Researcher: The target is an archaeal nucleotidyltransferase domain protein.

Target sequence: MDKKQVREIEWLLKKIKMKYRDAKILLFGSRARGDYLESSDYDLLVLSDDFENMPFRKRLDEIYELVDRAVNVEIICLTHKEFNKRRNELSIIKEIAKEGLVV

Starting binder sequence: MYIKDVLKYLLRFILSFDDKDIKSSKYYKVALEYYNRFVKEGEETVSEEEIFDIIYIAVKFIRKNSGLDSKDSQRLRRYLYDLFFELLEEEQ

Predicted structure:
Amino acid sequence: MDKKQVREIEWLLKKIKMKYRDAKILLFGSRARGDYLESSDYDLLVLSDDFENMPFRKRLDEIYELVDRAVNVEIICLTHKEFNKRRNELSIIKEIAKEGLVV
Amino acid sequence: MYIKDVLKYLLRFILSFDDKDIKSSKYYKVALEYYNRFVKEGEETVSEEEIFDIIYIAVKFIRKNSGLDSKDSQRLRRYLYDLFFELLEEEQ
Repeated sequence: MDKKQVREIEWLLKKIKMKYRDAKILLFGSRARGDYLESSDYDLLVLSDDFENMPFRKRLDEIYELVDRAVNVEIICLTHKEFNKRRNELSIIKEIAKEGLVV
Repeated sequence: MYIKDVLKYLLRFILSFDDKDIKSSKYYKVALEYYNRFVKEGEETVSEEEIFDIIYIAVKFIRKNSGLDSKDSQRLRRYLYDLFFELLEEEQ
């Protein structure tokens, strides 16, 4: 794992792991590929069973409440079960699973 | 069917981007496969997960093409998701 790619957002990663005890976080997109600009988004996939039975809109509300600093992040929230299912189907998650780096 | 009409327009919008980097994107390829399924082949049902994918791709490309900031793109993504969720409920 290359810590330099997420140094700017380590504070956010810690807050996510504190709120969602089983969280597994994948970095994807240009920063995972290494072809990013300073202004590029941090694309994060957060996996947690705490999202079970939680509508996607509520997941967005909860996760973005943790983003209390000016930073370019885009965050996807799935359960582990949803991730495992969708990575085997036509989906953006299939593409994310190919390039994602656990952080 | 109202939700499929909105999905058709959104998918056509996604595929209308003429940016080289957008067109070579793996997300553009996913959108094209959704277009083939839902528009050309006329698949009748769409899942919440598929709607999420389509909205995610649309907002991602809007952000790249327009310079929409991260906060406003999150608001747009949530707004579109809420709209589609309401449409799904009305058809049931």

Modeller: All the structures and outcomes here are computed predictions, not experimental measurements.

Researcher: What happens with the binder edits Arg37Lys in helix 3 and Asp53Asn in helix 4?

Modeller: The pair is predicted to weaken binding, so the starting design stays. Asn53 still rests against the target's Ser91 and Ile92, but loses aspartate's salt bridge to target Arg86 and hydrogen bond to the Ile92 backbone. Removing the negative charge is the likelier cause, since Arg37 only grazes target Leu90, though Lys37 loses even that.

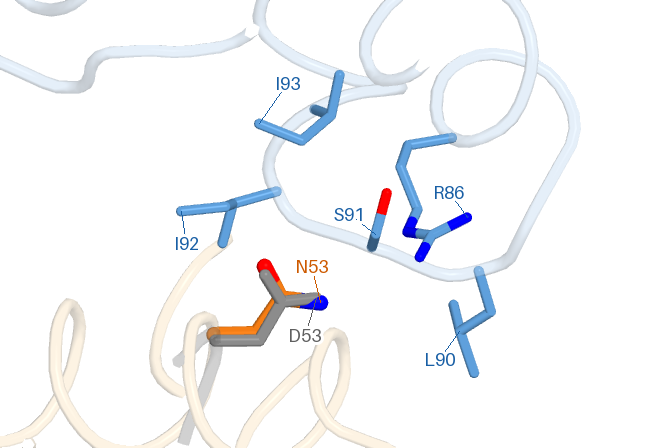
Asp53Asn near target Arg86, Ser91 and Ile92, with the old side chain gray, the new one orange and target residues blue. Only one of the repeated predictions is pictured each time, with dashes for its possible hydrogen bonds; a bond that most other predictions lack is treated as absent in the text.

Researcher: What about Glu49Asn in helix 4 with Gln74Arg in helix 5?

Modeller: Predicted affinity rises, making this the best design so far. Asn49 stays against target Arg86, though a backbone hydrogen bond goes, and Arg74 lies against target Tyr64 as glutamine does. Binder Phe52 also reaches target Ile92. These small shifts don't clearly explain the gain.

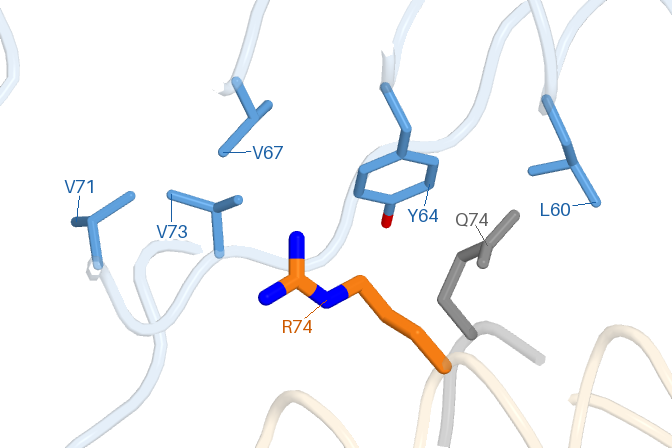
Gln74Arg near target Tyr64, Val71 and Val73.

Researcher: Keeping those edits, what do Ser70Glu and Arg74Phe do in helix 5?

Modeller: They give a much poorer predicted binder and are dropped. Both positions keep their target partners, Asn72 and Tyr64 respectively, but binder Val30 and Tyr34 come away from target Leu90, and Phe52 from Ile92. Bulk at 70 or a rigid ring at 74 may shift how the binder sits.

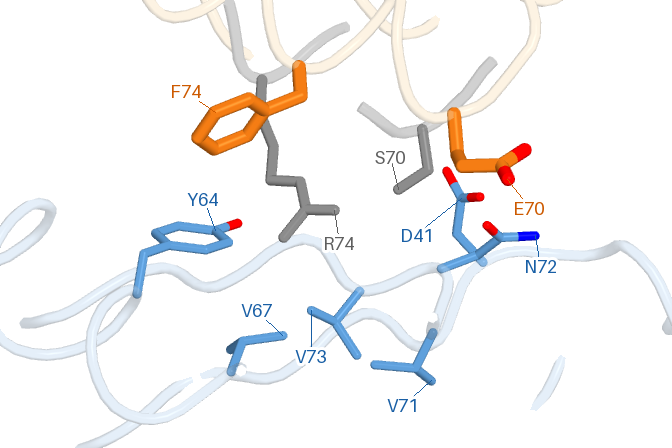
Arg74Phe and Ser70Glu near target Tyr64 and Asn72.

Researcher: And changing the aromatic residues with Tyr27Lys, Tyr56Ile and Tyr81Phe?

Modeller: Predicted affinity falls sharply, so none is kept. Lys27 loses tyrosine's hold on target Ile92. Ile56 still meets target Ile76 and Ile92 but no longer Glu74, while Phe81 moves from target Arg57 to Phe56 and Leu60. Losing the broad rings at 27 and 56 probably leaves the hydrophobic surface around Ile92 less well covered.

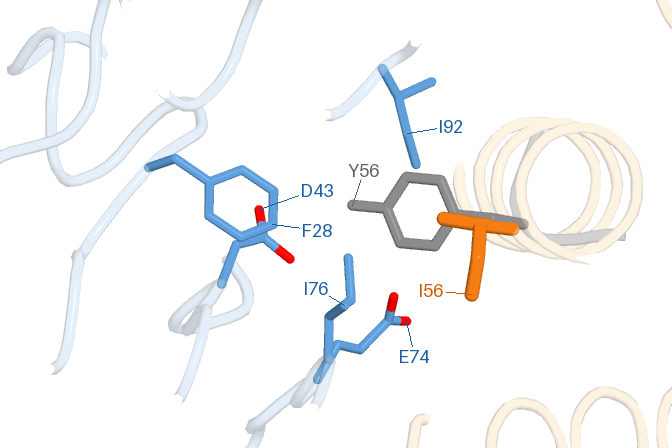
Tyr56Ile near target Glu74, Ile76 and Ile92.

Researcher: How do Glu48Ile, Phe52Val and Arg63Lys fare, all in helix 4?

Modeller: They are predicted to weaken binding greatly and are discarded. Binder Phe52 spans the target's Phe56, Ile76 and Ile92, whereas the short valine reaches only Phe56. Ile48 keeps glutamate's contact with that same ring, and Lys63 pairs with target Glu74 as well as Asp41. The lost reach at 52 is a plausible cause, though it isn't isolated.

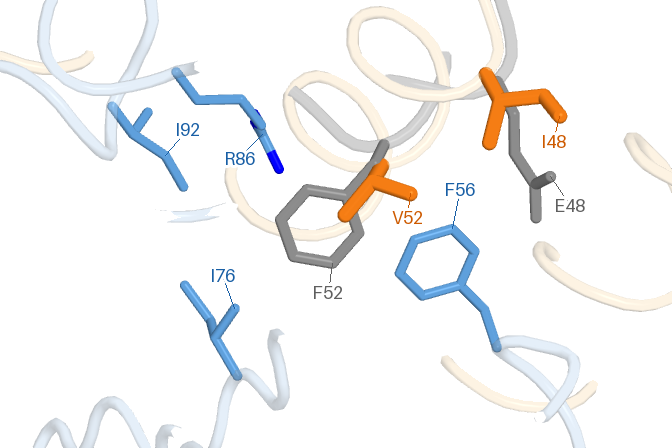
Phe52Val and Glu48Ile near target Phe56, Ile76 and Ile92.

Researcher: What comes of Tyr27Phe in helix 3, with Tyr81Leu and Phe85Met in helix 5?

Modeller: This is a better predicted binder and becomes the best design so far. Phe27 keeps target Ile92 and adds Ile96, so a ring without a hydroxyl may suit that nonpolar patch. Leu81 and Met85 lie against target Arg57, like the rings they replace. Binder Lys60 also gains a salt bridge to target Asp41. No single edit can take the credit.

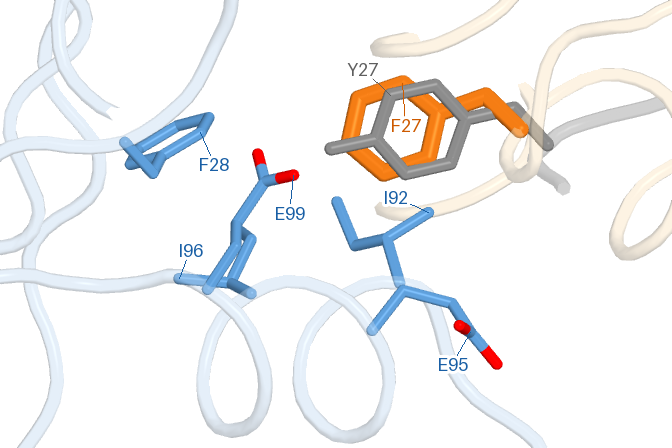
Tyr27Phe near target Ile92 and Ile96.

Researcher: From there, what about Asn49Lys, Asp53Gly and Met85Ser?

Modeller: Predicted affinity drops steeply, and the edits are rejected. The complex has no reliable placement, so I can only reason from the old contacts. Glycine removes Asp53's salt bridge to target Arg86 and tends to destabilize helices. Lysine puts a positive charge where Asn49 meets that arginine, and serine offers target Arg57 less surface than methionine.

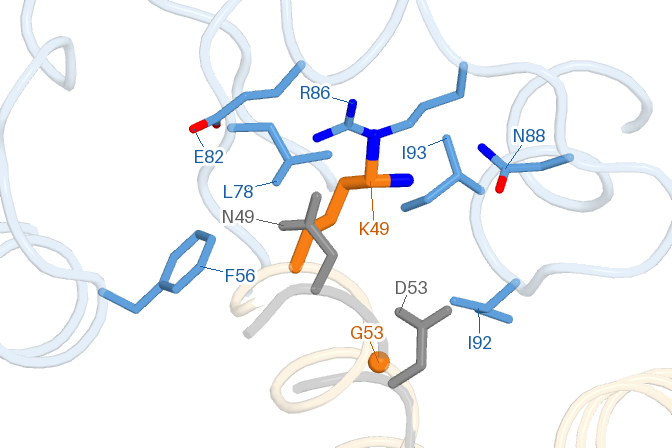
Asn49Lys and Asp53Gly near target Arg86 and Ile92.

Researcher: Suppose the binder takes Lys26Arg in helix 3 and Arg63Lys in helix 4?

Modeller: Predicted binding is essentially unchanged, and the best design so far stands. Arg26 adds salt bridges to target Glu95 and Glu99 but approaches the positive Lys98. Lys63 keeps target Asp41 and adds Glu74. Exposed charge pairs compete with water, which may explain the lack of gain. It also suggests Arg63Lys is not the main problem in the design with Phe52Val.

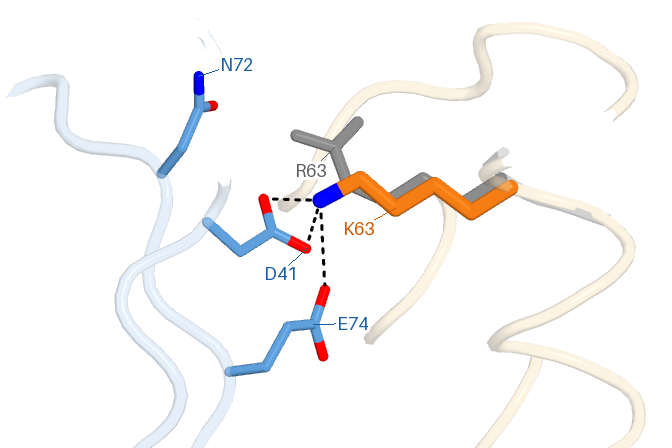
Arg63Lys near target Asp41 and Glu74.

Researcher: And Glu48Ala, Tyr56Ala and Arg63Tyr along helix 4?

Modeller: That design is a far poorer predicted binder and is set aside. Its position on the target is uncertain. Alanine cannot fill Tyr56's place against target Ile76 and Ile92, and tyrosine cannot replace Arg63's salt bridge to target Asp41. Either loss could matter, probably more than Glu48's faint contact with target Phe56.

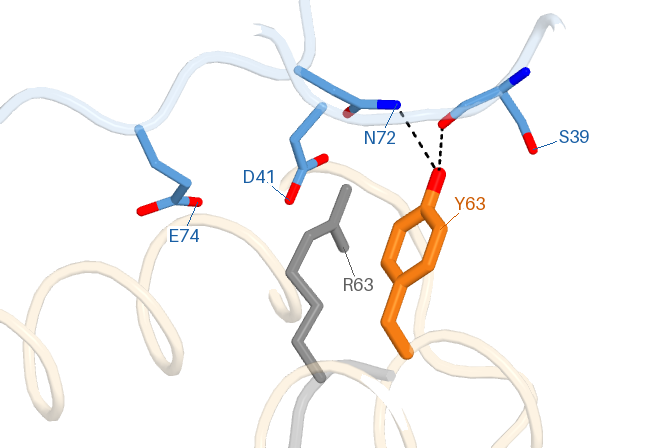
Arg63Tyr near target Asp41 and Glu74.

Researcher: In helix 5, what do Arg77Gln, Asp82Glu and Met85Leu do?

Modeller: Together they are predicted to strengthen binding, and this is now the best design so far. Position 77 trades a salt bridge to target Glu74 for contact with Leu60. The longer Glu82 settles against target Arg57, which aspartate only brushes, and Leu85 stays there too. Binder Arg74 gains hydrogen bonds to the backbone of target Val71 and Val73, so the whole helix may sit more snugly.

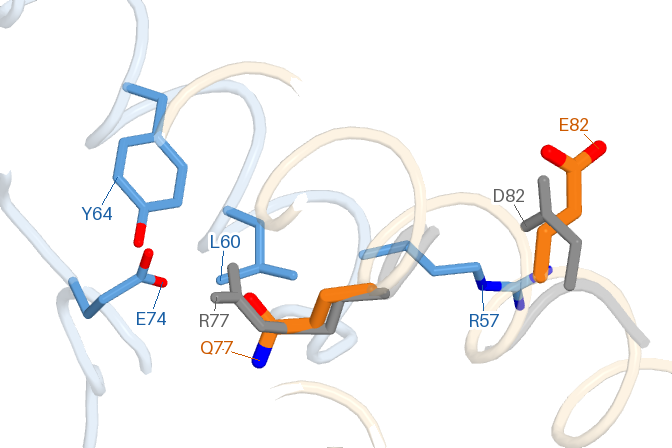
Arg77Gln and Asp82Glu near target Arg57, Leu60 and Glu74.

Researcher: On that design, how do Asp53Gln, Ser70Arg and Ser73Thr turn out?

Modeller: Predicted affinity falls a long way, with no trustworthy arrangement of the complex, so they go no further. Glutamine removes the charge facing target Arg86. Ser70 touches target Asn72 and hydrogen bonds to the Val73 backbone, a close approach that a long arginine may not allow. Ser73 hardly meets target Glu74, making that edit a weaker suspect.

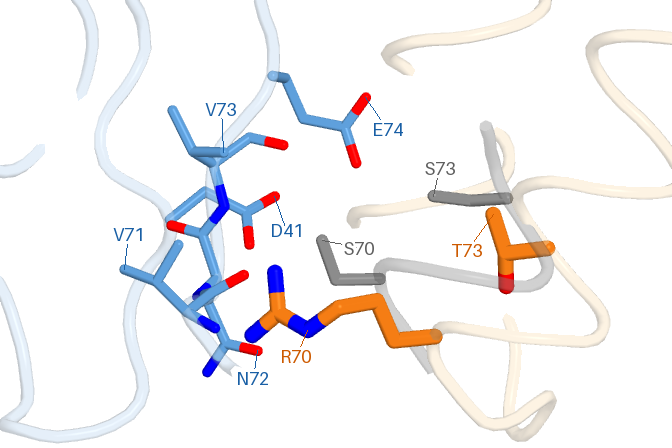
Ser70Arg and Ser73Thr, laid onto the earlier design's pose, near target Asn72, Val73 and Glu74.

Researcher: What about Asn49Asp in helix 4, with Leu81Trp and Glu86Trp in helix 5?

Modeller: The result is a poorer predicted binder, which is not kept. Asp49 gains a salt bridge to target Lys85 and a backbone hydrogen bond with Arg86. Trp81 reaches target Phe56, while Trp86 finds no lasting partner. However, binder Arg74 loses its hydrogen bonds to the target backbone, and Ser70 leaves target Asn72. The added bulk may displace helix 5.

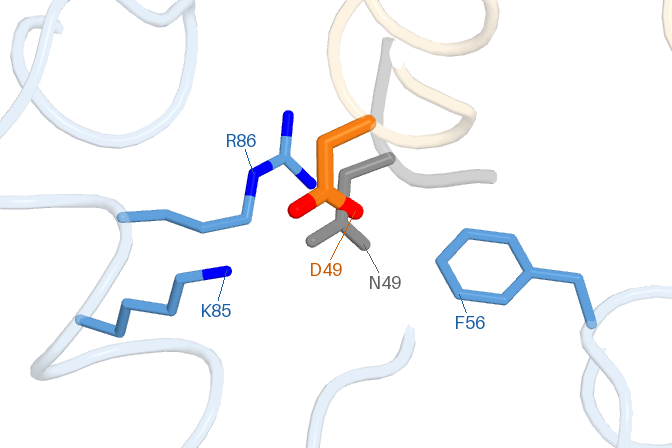
Asn49Asp near target Lys85 and Arg86.

Researcher: What if the edits are Lys26Arg, Glu82Lys and Leu85Lys?

Modeller: Predicted affinity holds about level, so the best design so far remains. Arg26 again pairs with target Glu95 while nearing Lys98. Lys82 still lies against target Arg57, but Lys85 does not, and binder Glu89 loses its salt bridge to it. This edge seems tolerant of charge changes, unless gains such as binder Arg63 pairing with target Glu74 offset the cost.

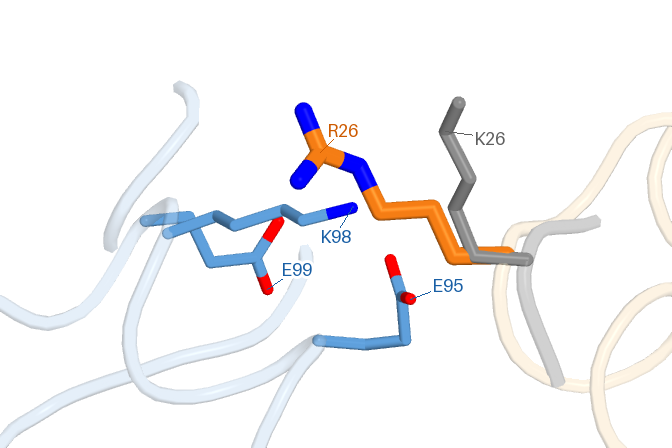
Lys26Arg near target Glu95, Lys98 and Glu99.

Researcher: And Asp53Ala together with Glu82Ile?

Modeller: These are predicted to weaken binding severely and are left behind. No dependable binding position emerges. Alanine can form neither Asp53's salt bridge to target Arg86 nor its hydrogen bond to the Ile92 backbone. Glu82 lies against target Arg57, but that position accepts even lysine, so suspicion falls mainly on 53.

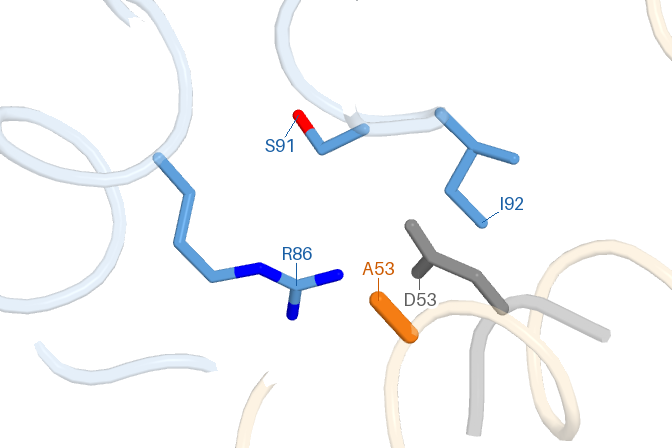
Asp53Ala, laid onto the earlier design's pose, near target Arg86, Ser91 and Ile92.

Researcher: How does the binder respond to Lys26Pro and Phe52Gln?

Modeller: It is about an equal predicted binder, and the edits are not adopted. Pro26 still touches target Glu95. Gln52 gives up target Ile76 but keeps Phe56 and hydrogen bonds to Arg86, while binder Tyr56 reaches target Phe28. The new contacts may compensate for the ring, so position 52 need not be aromatic.

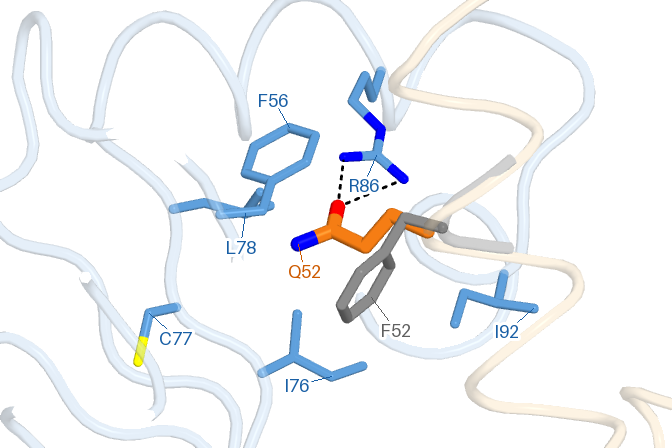
Phe52Gln near target Phe56, Ile76 and Arg86.

Researcher: What about Phe52Met with Ser73Ala?

Modeller: Predicted affinity falls, and the best design so far stays. Met52 keeps target Phe56 and loses Ile76, without the hydrogen bond that glutamine offers in exchange, which may explain the difference. Ala73, like serine, only skims target Glu74. Binder Arg78 and Glu89 also lose contacts with target Arg57.

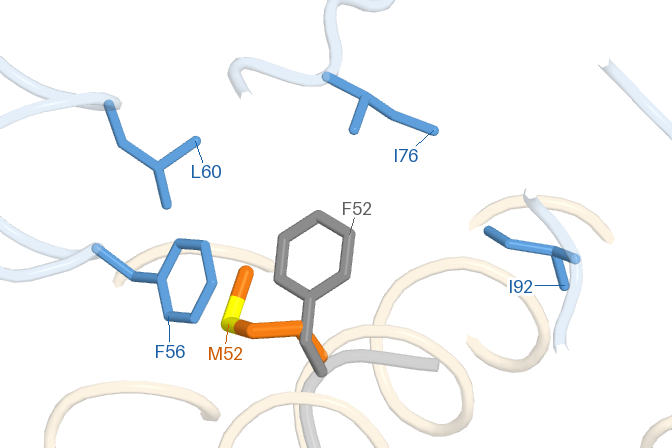
Phe52Met near target Phe56 and Ile76.

Researcher: Which design is best overall?

Modeller: It is the one carrying Tyr27Phe, Glu49Asn, Gln74Arg, Arg77Gln, Tyr81Leu, Asp82Glu and Phe85Leu. It is a far better predicted binder than the start, with a confidently modelled interface.

Final binder sequence: MYIKDVLKYLLRFILSFDDKDIKSSKFYKVALEYYNRFVKEGEETVSENEIFDIIYIAVKFIRKNSGLDSKDSRRLQRYLLELFLELLEEEQ

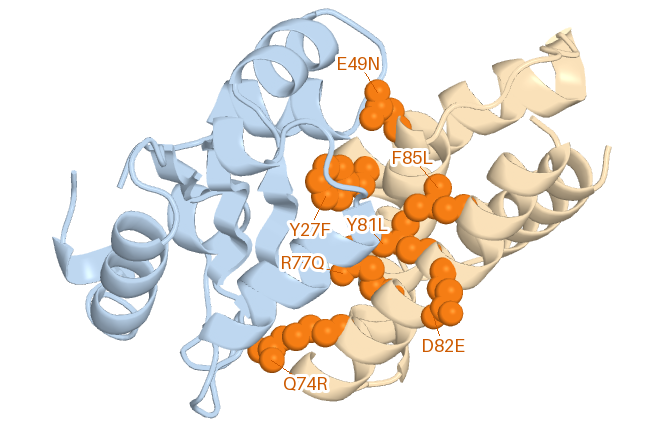
The whole final complex, with the target pale blue, the binder pale orange and side chains that differ from the start as orange spheres.

Researcher: So what does this target want from a binder?

Modeller: With the caution that the edits always come in groups, the predictions favor aspartate at binder position 53, pairing with target Arg86 and the Ile92 backbone. Every design replacing it is a poorer predicted binder. Around it they favor aromatic rings, Phe27, Phe52 and Tyr56, covering the target's Ile92, Ile96, Ile76 and Phe56, although glutamine can serve at 52. Positive side chains at binder positions 60 and 63 complement target Asp41 and Asp43.

In helix 5, they favor a small serine at 70 and arginine at 74 beside the target backbone at Val71 and Val73, glutamine at 77 against target Leu60, and leucines at 81 and 85. Positions 26 and 82 appear more forgiving. The predictions argue against losing the charge at 53, shrinking 52 or 56 to small nonpolar residues, adding bulk at 70 or 81, and assuming that another exposed salt bridge means a better design.